# Nanobody substitutions against the fibronectin type-III domain of human protein phosphatase 1 regulatory subunit 29

Target sequence: DASAGPAIKLHHVTFTSATLVVIIPHPYSKMYILVQYNNSYFSDVMTLKNKKEIVTLDKLRAHTEYTFCVTSLRNSRRFNHTCLTFTT

Starting nanobody, numbered sequentially: QVQLVESGGGMVQPGGSLRLSCAASGFTFSEFLMSWVRRAPGKGPEWVSYISRRGTDTDYADSVKGRFTISRDNAKNTLYLQMNSLKPEDTALYYCARNGPYDEDFGPEIWGQGTQVTVSS

Predicted starting complex, target first:
Amino acid sequence: DASAGPAIKLHHVTFTSATLVVIIPHPYSKMYILVQYNNSYFSDVMTLKNKKEIVTLDKLRAHTEYTFCVTSLRNSRRFNHTCLTFTT
Amino acid sequence: QVQLVESGGGMVQPGGSLRLSCAASGFTFSEFLMSWVRRAPGKGPEWVSYISRRGTDTDYADSVKGRFTISRDNAKNTLYLQMNSLKPEDTALYYCARNGPYDEDFGPEIWGQGTQVTVSS
């Protein structure tokens, strides 16, 4: 169960949003989502049904560096993560 | 000030039900995955459940699956745990938790003070 971690590609960035493509090794994976900026963050969980999924982040601050991380989640345990940094 | 305040605990007989509430303040509640964690007497924390920001993804520890239901009301900044078919083994201090950035199974960045649930005859 030590699968390859997820991958992230940046698709589109505006002043207040970003669209990312999340690529996972196995369909129907639960993913912990973390988005960090400055000393703050927001978090979520999502179930990705397909090996490639589009994730849209809205209501972002303009001219701000964000780090988007996805982490595999099994029984609330986190393992294998990847991050991508972008600027709005 | 970031605060989480749990309520709704009490004493109940086996087979009974309780509904726990957690009032959140000082942060944008709707931006966070939230959890319930419990601590039985003399034991470390045990994760109970989590719920996604919009309430669409949930999961439960095997010991409570089918009996407990997590929910949230983002308009009221409140997290809930409906506990049915309670067993003596569910006796614990129950905490509402906002999970931290990394490597946080049950180690929340922020905890409430907890609400006590006691299941006994």
């Amino acid at each position: 169960d030590a699968s390859a971690g997820p991958a992230i590609k940046l698709h589109h960035v505006t002043f207040t949003s970003a669209t990312l493509v999340v690529i996972i090794p196995h369909p129907y994976s639960k993913m912990y989502i973390l988005v960090q900026y400055n000393n703050s963050y927001f978090s979520d969980v999502m179930t990705l049904k397909n090996k490639k999924e589009i994730v849209t982040l809205d209501k972002l601050r303009a001219h701000t560096e964000y780090t988007f991380c996805v982490t595999s989640l099994r029984n609330s345990r986190r393992f294998n993560h990847t991050c991508l940094t972008f600027t709005t | 000030q970031v605060q989480l305040v749990e309520s709704g605990g009490g004493m109940v007989q086996p087979g009974g039900s309780l509904r726990l509430s957690c009032a959140a303040s000082g942060f944008t509640f709707s931006e966070f995955l939230m959890s319930w964690v419990r601590r039985a007497p003399g034991k470390g924390p045990e994760w109970v459940s989590y719920i996604s920001r919009r309430g669409t993804d949930t999961d439960y520890a095997d010991s409570v699956k089918g009996r407990f239901t997590i929910s949230r009301d983002n308009a009221k900044n409140t997290l809930y745990l409906q506990m049915n078919s309670l067993k003596p083994e569910d006796t614990a201090l129950y905490y509402c938790a906002r999970n931290g950035p990394y490597d946080e199974d049950f180690g929340p960045e922020i905890w409430g003070q907890g609400t006590q649930v006691t299941v006994s005859s």

All structures and effects of substitutions described here are computed predictions rather than measurements.

## Trial 1: F32T and P101M

In the starting nanobody, the first reference, F32 in CDR1 rests on target Y41, and P101 in CDR3 on target L34 and Y41. The pair is predicted to be harmless, but brings no gain and is not kept. T32 only grazes the target, while M101 reaches target L73 and R78, perhaps offsetting the lost packing.

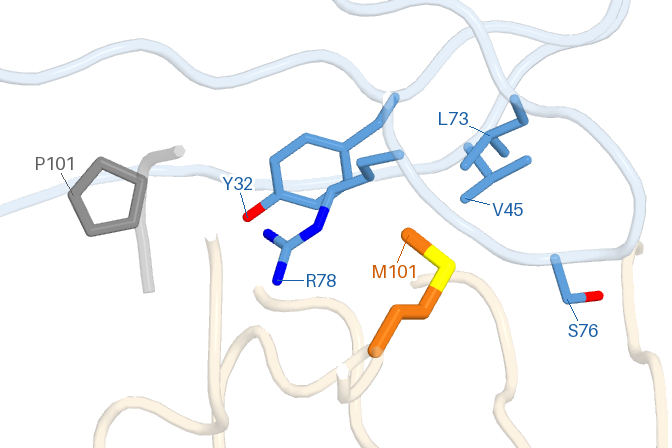
P101M near target Y32, L73 and R78, with the old binder overlaid on the new pose (old side chain gray, new orange, target blue). Here and below, any dashes link polar atoms that lie close in one sampled model; some don't hold up in repeat predictions, and the text doesn't count them.

## Trial 2: D57Y, T58D and N99M

In CDR2, D57 forms a salt bridge with target K30 and hydrogen-bonds to target T47; binder T58 and N99 make only glancing contact. Predicted binding is weaker. The variant has no reliable placement, and losing the aspartate's polar partnerships is one plausible cause.

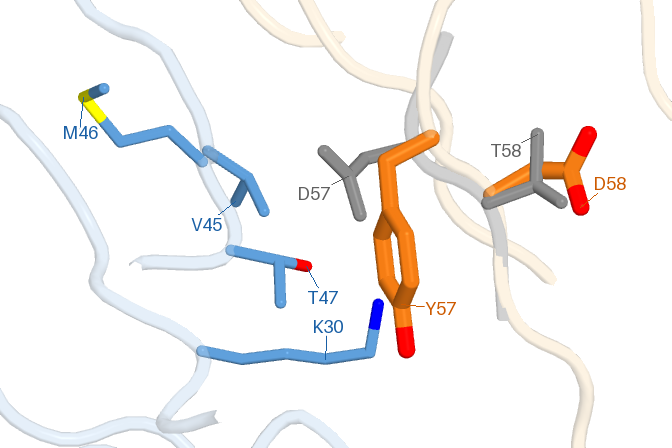
D57Y and T58D overlaid on the earlier pose, near target K30 and T47.

## Trial 3: D57P and R98G

Binder D57 engages target K30 and T47, while R98 in CDR3 hydrogen-bonds to target Y41. Replacing both is predicted to be harmful. The new contacts are uncertain, but neither proline nor glycine offers side-chain hydrogen bonds, and both may alter loop shape.

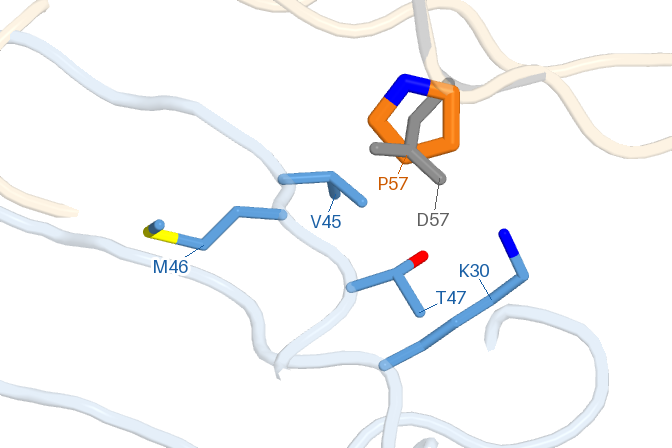
D57P on the earlier pose, beside target K30, V45, M46 and T47.

## Trial 4: E31L and R53G

E31 in CDR1 touches target F42 and pairs its backbone with target S43. R53 in CDR2 lies along target F42 to D44, forming a salt bridge with the latter. The result is weaker predicted binding, with no dependable pose. Glycine removes both arginine's reach and its charge, a possible cause that this pair does not isolate.

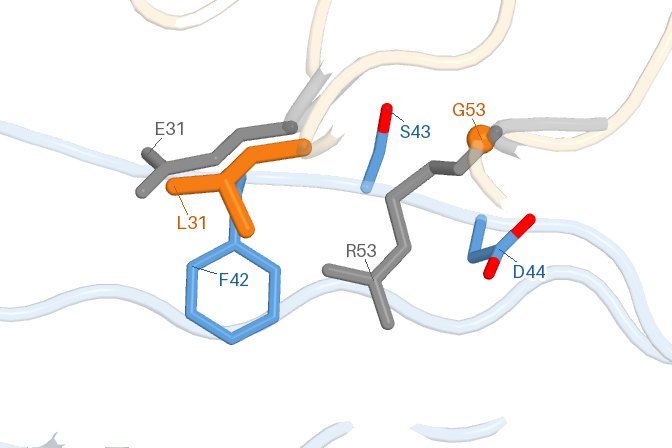
R53G and E31L with target F42, S43 and D44.

## Trial 5: S52E, G100R and E104S

Binder S52 sits against target V45, the G100 backbone hydrogen-bonds to target Y32 and R78, and binder E104 skims that arginine. Together the substitutions are predicted to be harmful. No clear pose emerges; a charge beside valine, or a bulky cation near target R78, may fit poorly.

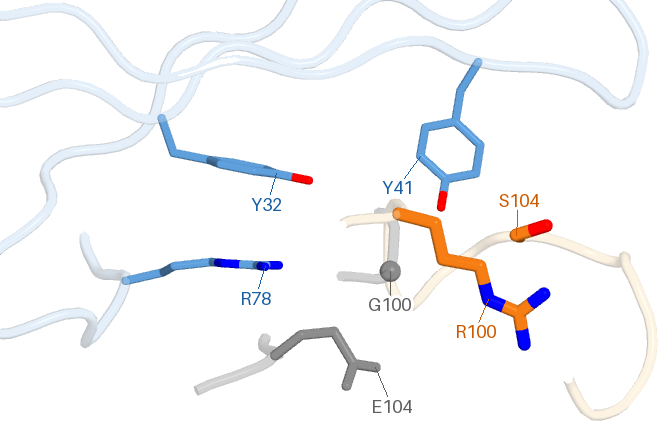
G100R and E104S on the earlier pose, near target Y32, Y41 and R78.

## Trial 6: L33Y and E104D

L33 in CDR1 pairs its backbone with target S43 and lies against target D44 and V45, whereas binder E104 is peripheral. Predicted binding weakens, and the pose is unresolved. A tyrosine ring may crowd the backbone pairing, though E104D could contribute.

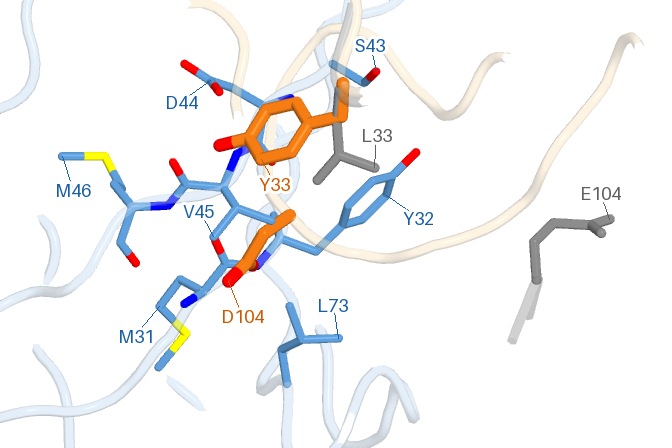
L33Y and E104D on the earlier pose, with target Y32, S43, D44 and V45.

## Trial 7: E31L and F106P

Binder E31 contacts target F42 and S43, and F106 in CDR3 brushes target S76. Predicted binding is far stronger, and this variant becomes the reference.

L31 keeps the backbone pairing, and P106 settles against target Y32 and L73. The backbones of binder N99 and Y102 gain hydrogen bonds to target S43 and Y32 respectively, although some contacts elsewhere disappear. Removing a negative charge near the aromatic target F42 may help, but neither substitution is tested alone. The result also points to R53G as the likelier problem in trial 4.

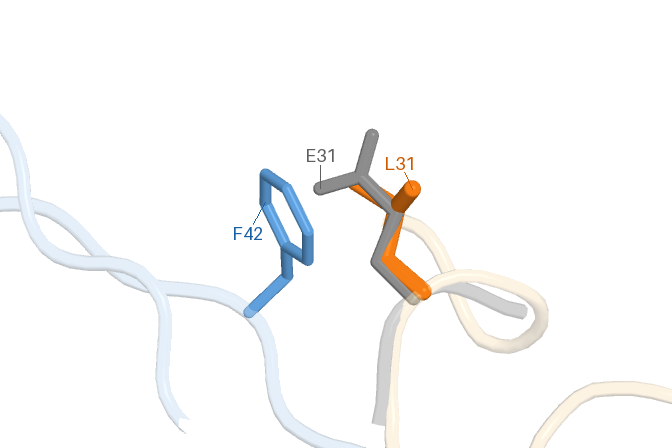
E31L beside target F42.

## Trial 8: F32Y and R53L

Binder F32 now lies against target Y41 and F42, while R53 still spans target F42 to D44. This pair is predicted to be very harmful, leaving no trustworthy pose. Leucine, like glycine, lacks arginine's length and its attraction to target D44, which may explain the loss.

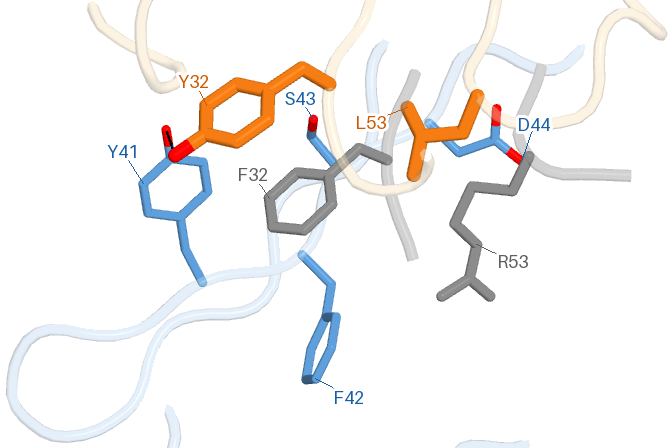
R53L and F32Y with target Y41, F42, S43 and D44.

## Trial 9: L31Y and T58W

Binder L31 pairs with the backbone of target S43, and T58 scarcely reaches target K30. Predicted binding is essentially unchanged, so the reference stands. Y31 preserves the pairing and leans on target F42, while W58 remains marginal. Binder R53 loses its salt bridge, suggesting that its value extends beyond that bond.

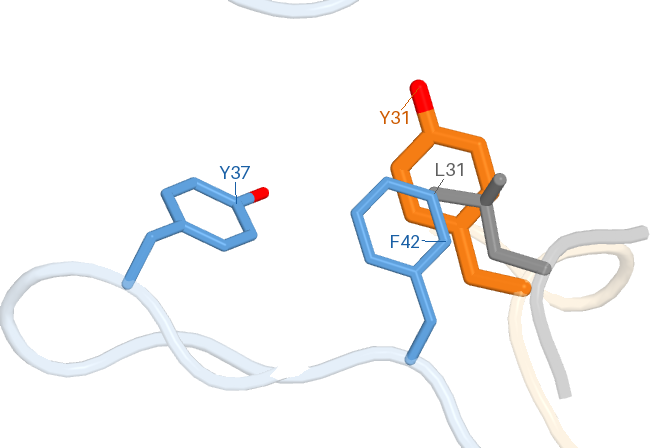
L31Y near target Y37 and F42.

## Trial 10: F32Y and E109D

Binder F32 touches target Y41 and F42, and E109 in CDR3 both presses against and hydrogen-bonds to that tyrosine. The variant has weaker predicted binding. Binder Y32 adds a hydrogen bond to the backbone of target Y41, while the shorter D109 keeps its bond but loses its packing. Binder Y102 and D103 also lose contacts, so the cost may lie in how this particular CDR3 settles.

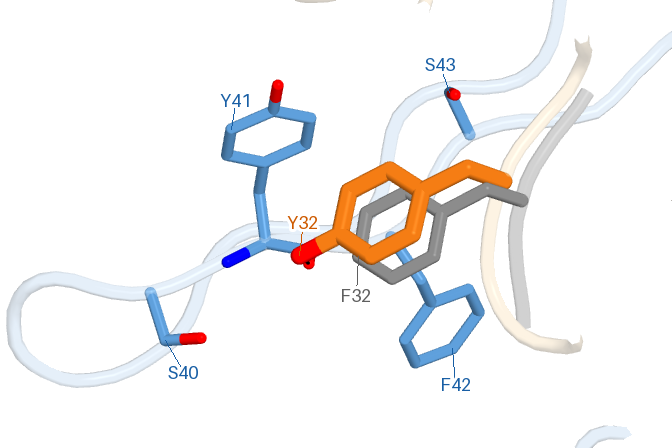
F32Y with target S40, Y41, F42 and S43.

## Trial 11: R53L and E109D

Binder R53 engages target F42 to D44, and E109 engages target Y41. Much weaker predicted binding follows, without a credible pose. Both pairs containing R53L fare worse than their other substitutions did together in trial 10, which implicates the loss of arginine.

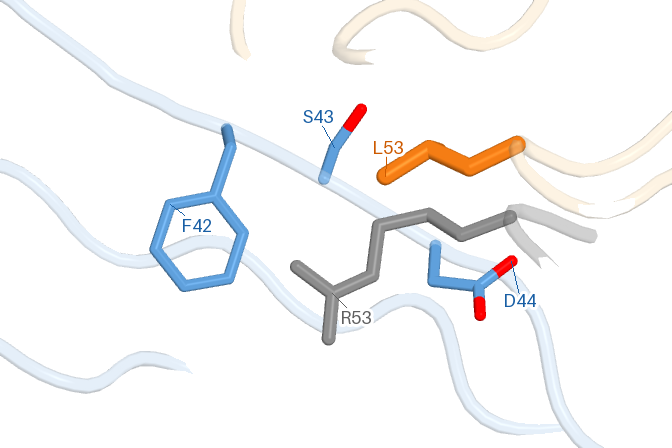
R53L beside target F42, S43 and D44.

## Trial 12: F32Y and D59N

Binder F32 rests on target Y41 and F42, while D59 in CDR2 lightly touches target K30. The substitutions are predicted to be very harmful, and the binder cannot be placed with confidence. So faint a contact hardly explains this, although neutralizing D59 could reduce attraction to the lysine.

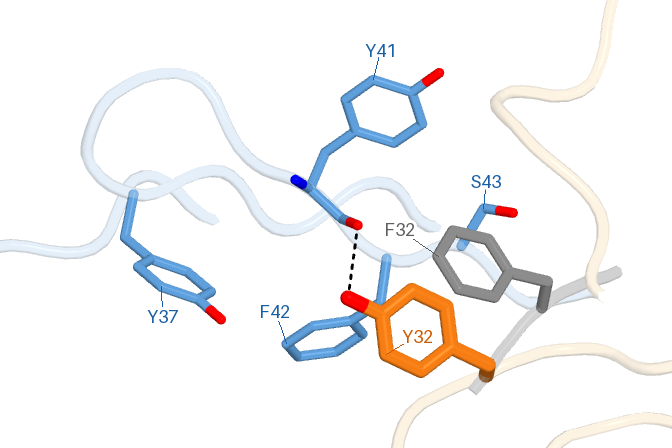
F32Y near target Y37, Y41, F42 and S43.

## Trial 13: L33K and S52I

Binder L33 nestles among target Y32, S43, D44 and V45, and binder S52 adjoins the same valine. Predicted binding becomes far weaker, with no settled pose. Burying lysine's charge is probably costly, and the branched isoleucine may add crowding.

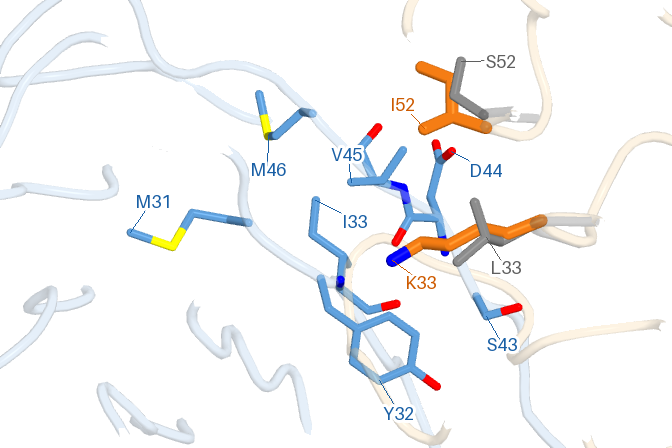
L33K and S52I on the earlier pose, among target Y32, S43, D44 and V45.

## Trial 14: F32Y, D59N and Y102R

The trial 12 pair is joined by a substitution at Y102 in CDR3, whose backbone hydrogen-bonds to target Y32. Predicted binding is again far weaker than the reference's, and the pose is uncertain. Y102R does not rescue the pair, in which D59N remains a suspect.

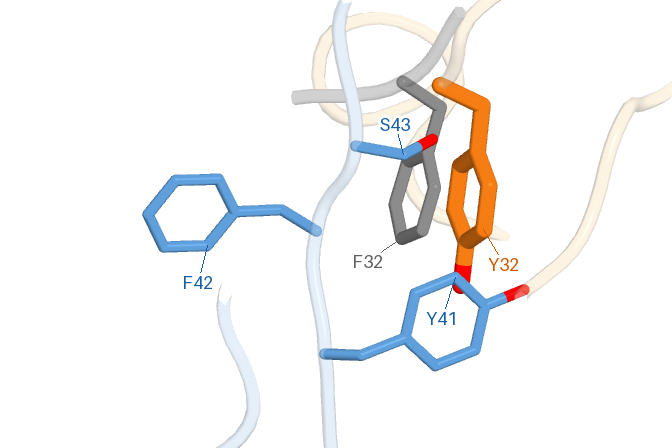
F32Y beside target Y41, F42 and S43.

## Trial 15: Y102R and P106F

Binder Y102 bonds through its backbone to target Y32. P106, here returned to phenylalanine, lies against target Y32 and L73. The pair is predicted to be helpful and is carried into the reference.

Neither new residue holds a steady target contact, though binder R98 gains packing and G100 a backbone hydrogen bond, both with target Y41. The contacts give no clear explanation, and CDR3 may simply sit differently. Proline at 106 appears dispensable, at least alongside R102.

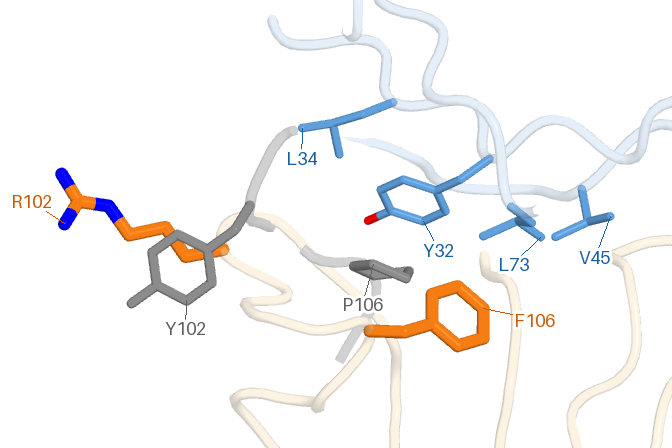
P106F and Y102R with target Y32, L34, V45 and L73.

## Trial 16: F32Y, P108V and E109D

Binder F32 touches target Y41 and F42, while P108 and E109 in CDR3 have no lasting target contact in this reference. Predicted binding is stronger, and all three substitutions are kept.

Binder Y32 hydrogen-bonds to the backbone of target Y41, and D109 also bonds to that residue. V108 makes no stable contact, but binder G100 shifts its backbone bonding to target Y32 and R78. Since F32Y with E109D was unfavorable in trial 10, its effect probably depends on the surrounding loop, which now differs at 102, 106 and 108.

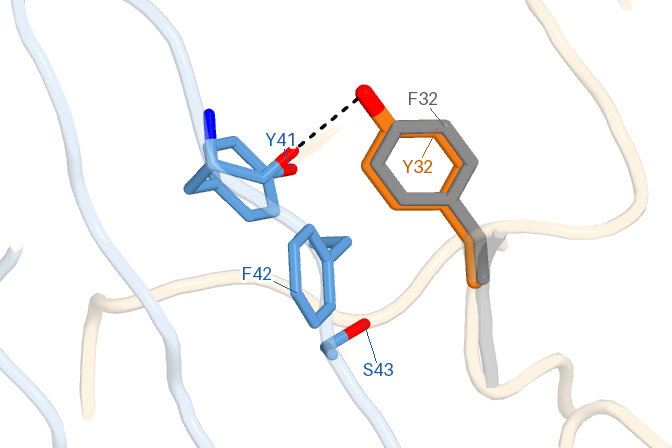
F32Y with target Y41, F42 and S43.

## Trial 17: L33R and S52N

Binder L33 sits among target Y32 and S43 to V45, while S52 only skirts target D44 and V45. These substitutions are predicted to be very harmful, and no reliable pose remains. As with lysine, a long charged side chain probably suits leucine's snug site poorly, although position 52 again changes too.

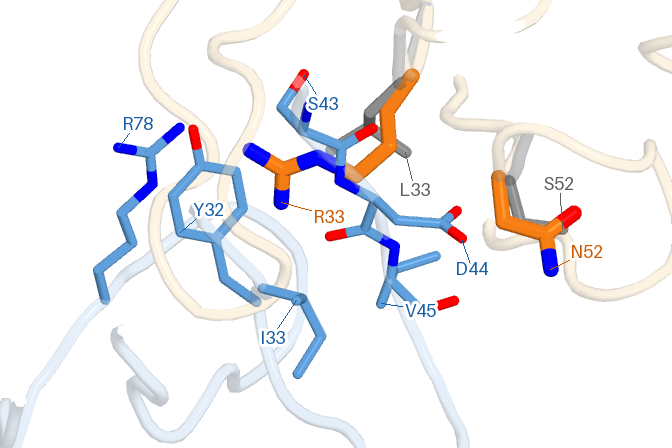
L33R and S52N on the earlier pose, near target Y32, S43, D44 and V45.

## What the target wants from a binder

The best design comes from trial 16. It carries E31L, F32Y, Y102R, P108V and E109D, and its predicted binding is far stronger than the starting nanobody's, with a confidently modelled interface.

Final sequence: QVQLVESGGGMVQPGGSLRLSCAASGFTFSLYLMSWVRRAPGKGPEWVSYISRRGTDTDYADSVKGRFTISRDNAKNTLYLQMNSLKPEDTALYYCARNGPRDEDFGVDIWGQGTQVTVSS

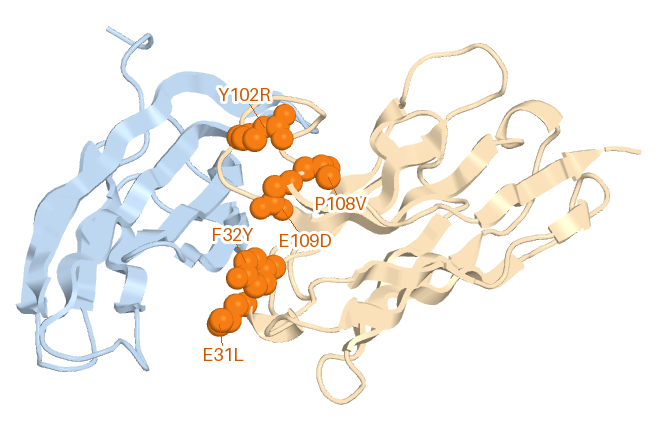
The final complex, with the target pale blue, the binder pale orange and side chains that differ from the start as orange spheres.

The predictions favor a binder whose CDR1 backbone pairs with the target strand at S43, through positions 31 and 33. Leucine or tyrosine serves at 31, and leucine is preferred at 33. In CDR2, they favor arginine at 53 along target F42 to D44, and aspartate at 57 against target K30 and T47. Binder W47 and Y50 add aromatic packing but were never varied.

Target Y41 is best met by an aromatic residue at binder position 32 and hydrogen-bonding partners at 98 and 109, with tyrosine at 32 and aspartate at 109 favored only alongside a compatible CDR3. Binder G100 offers its backbone to target Y32 and R78.

The predictions argue against bulky or charged residues at binder position 33, and against replacing R53, D57 or possibly D59 and G100. Because every trial combines substitutions, each of these preferences is an inference.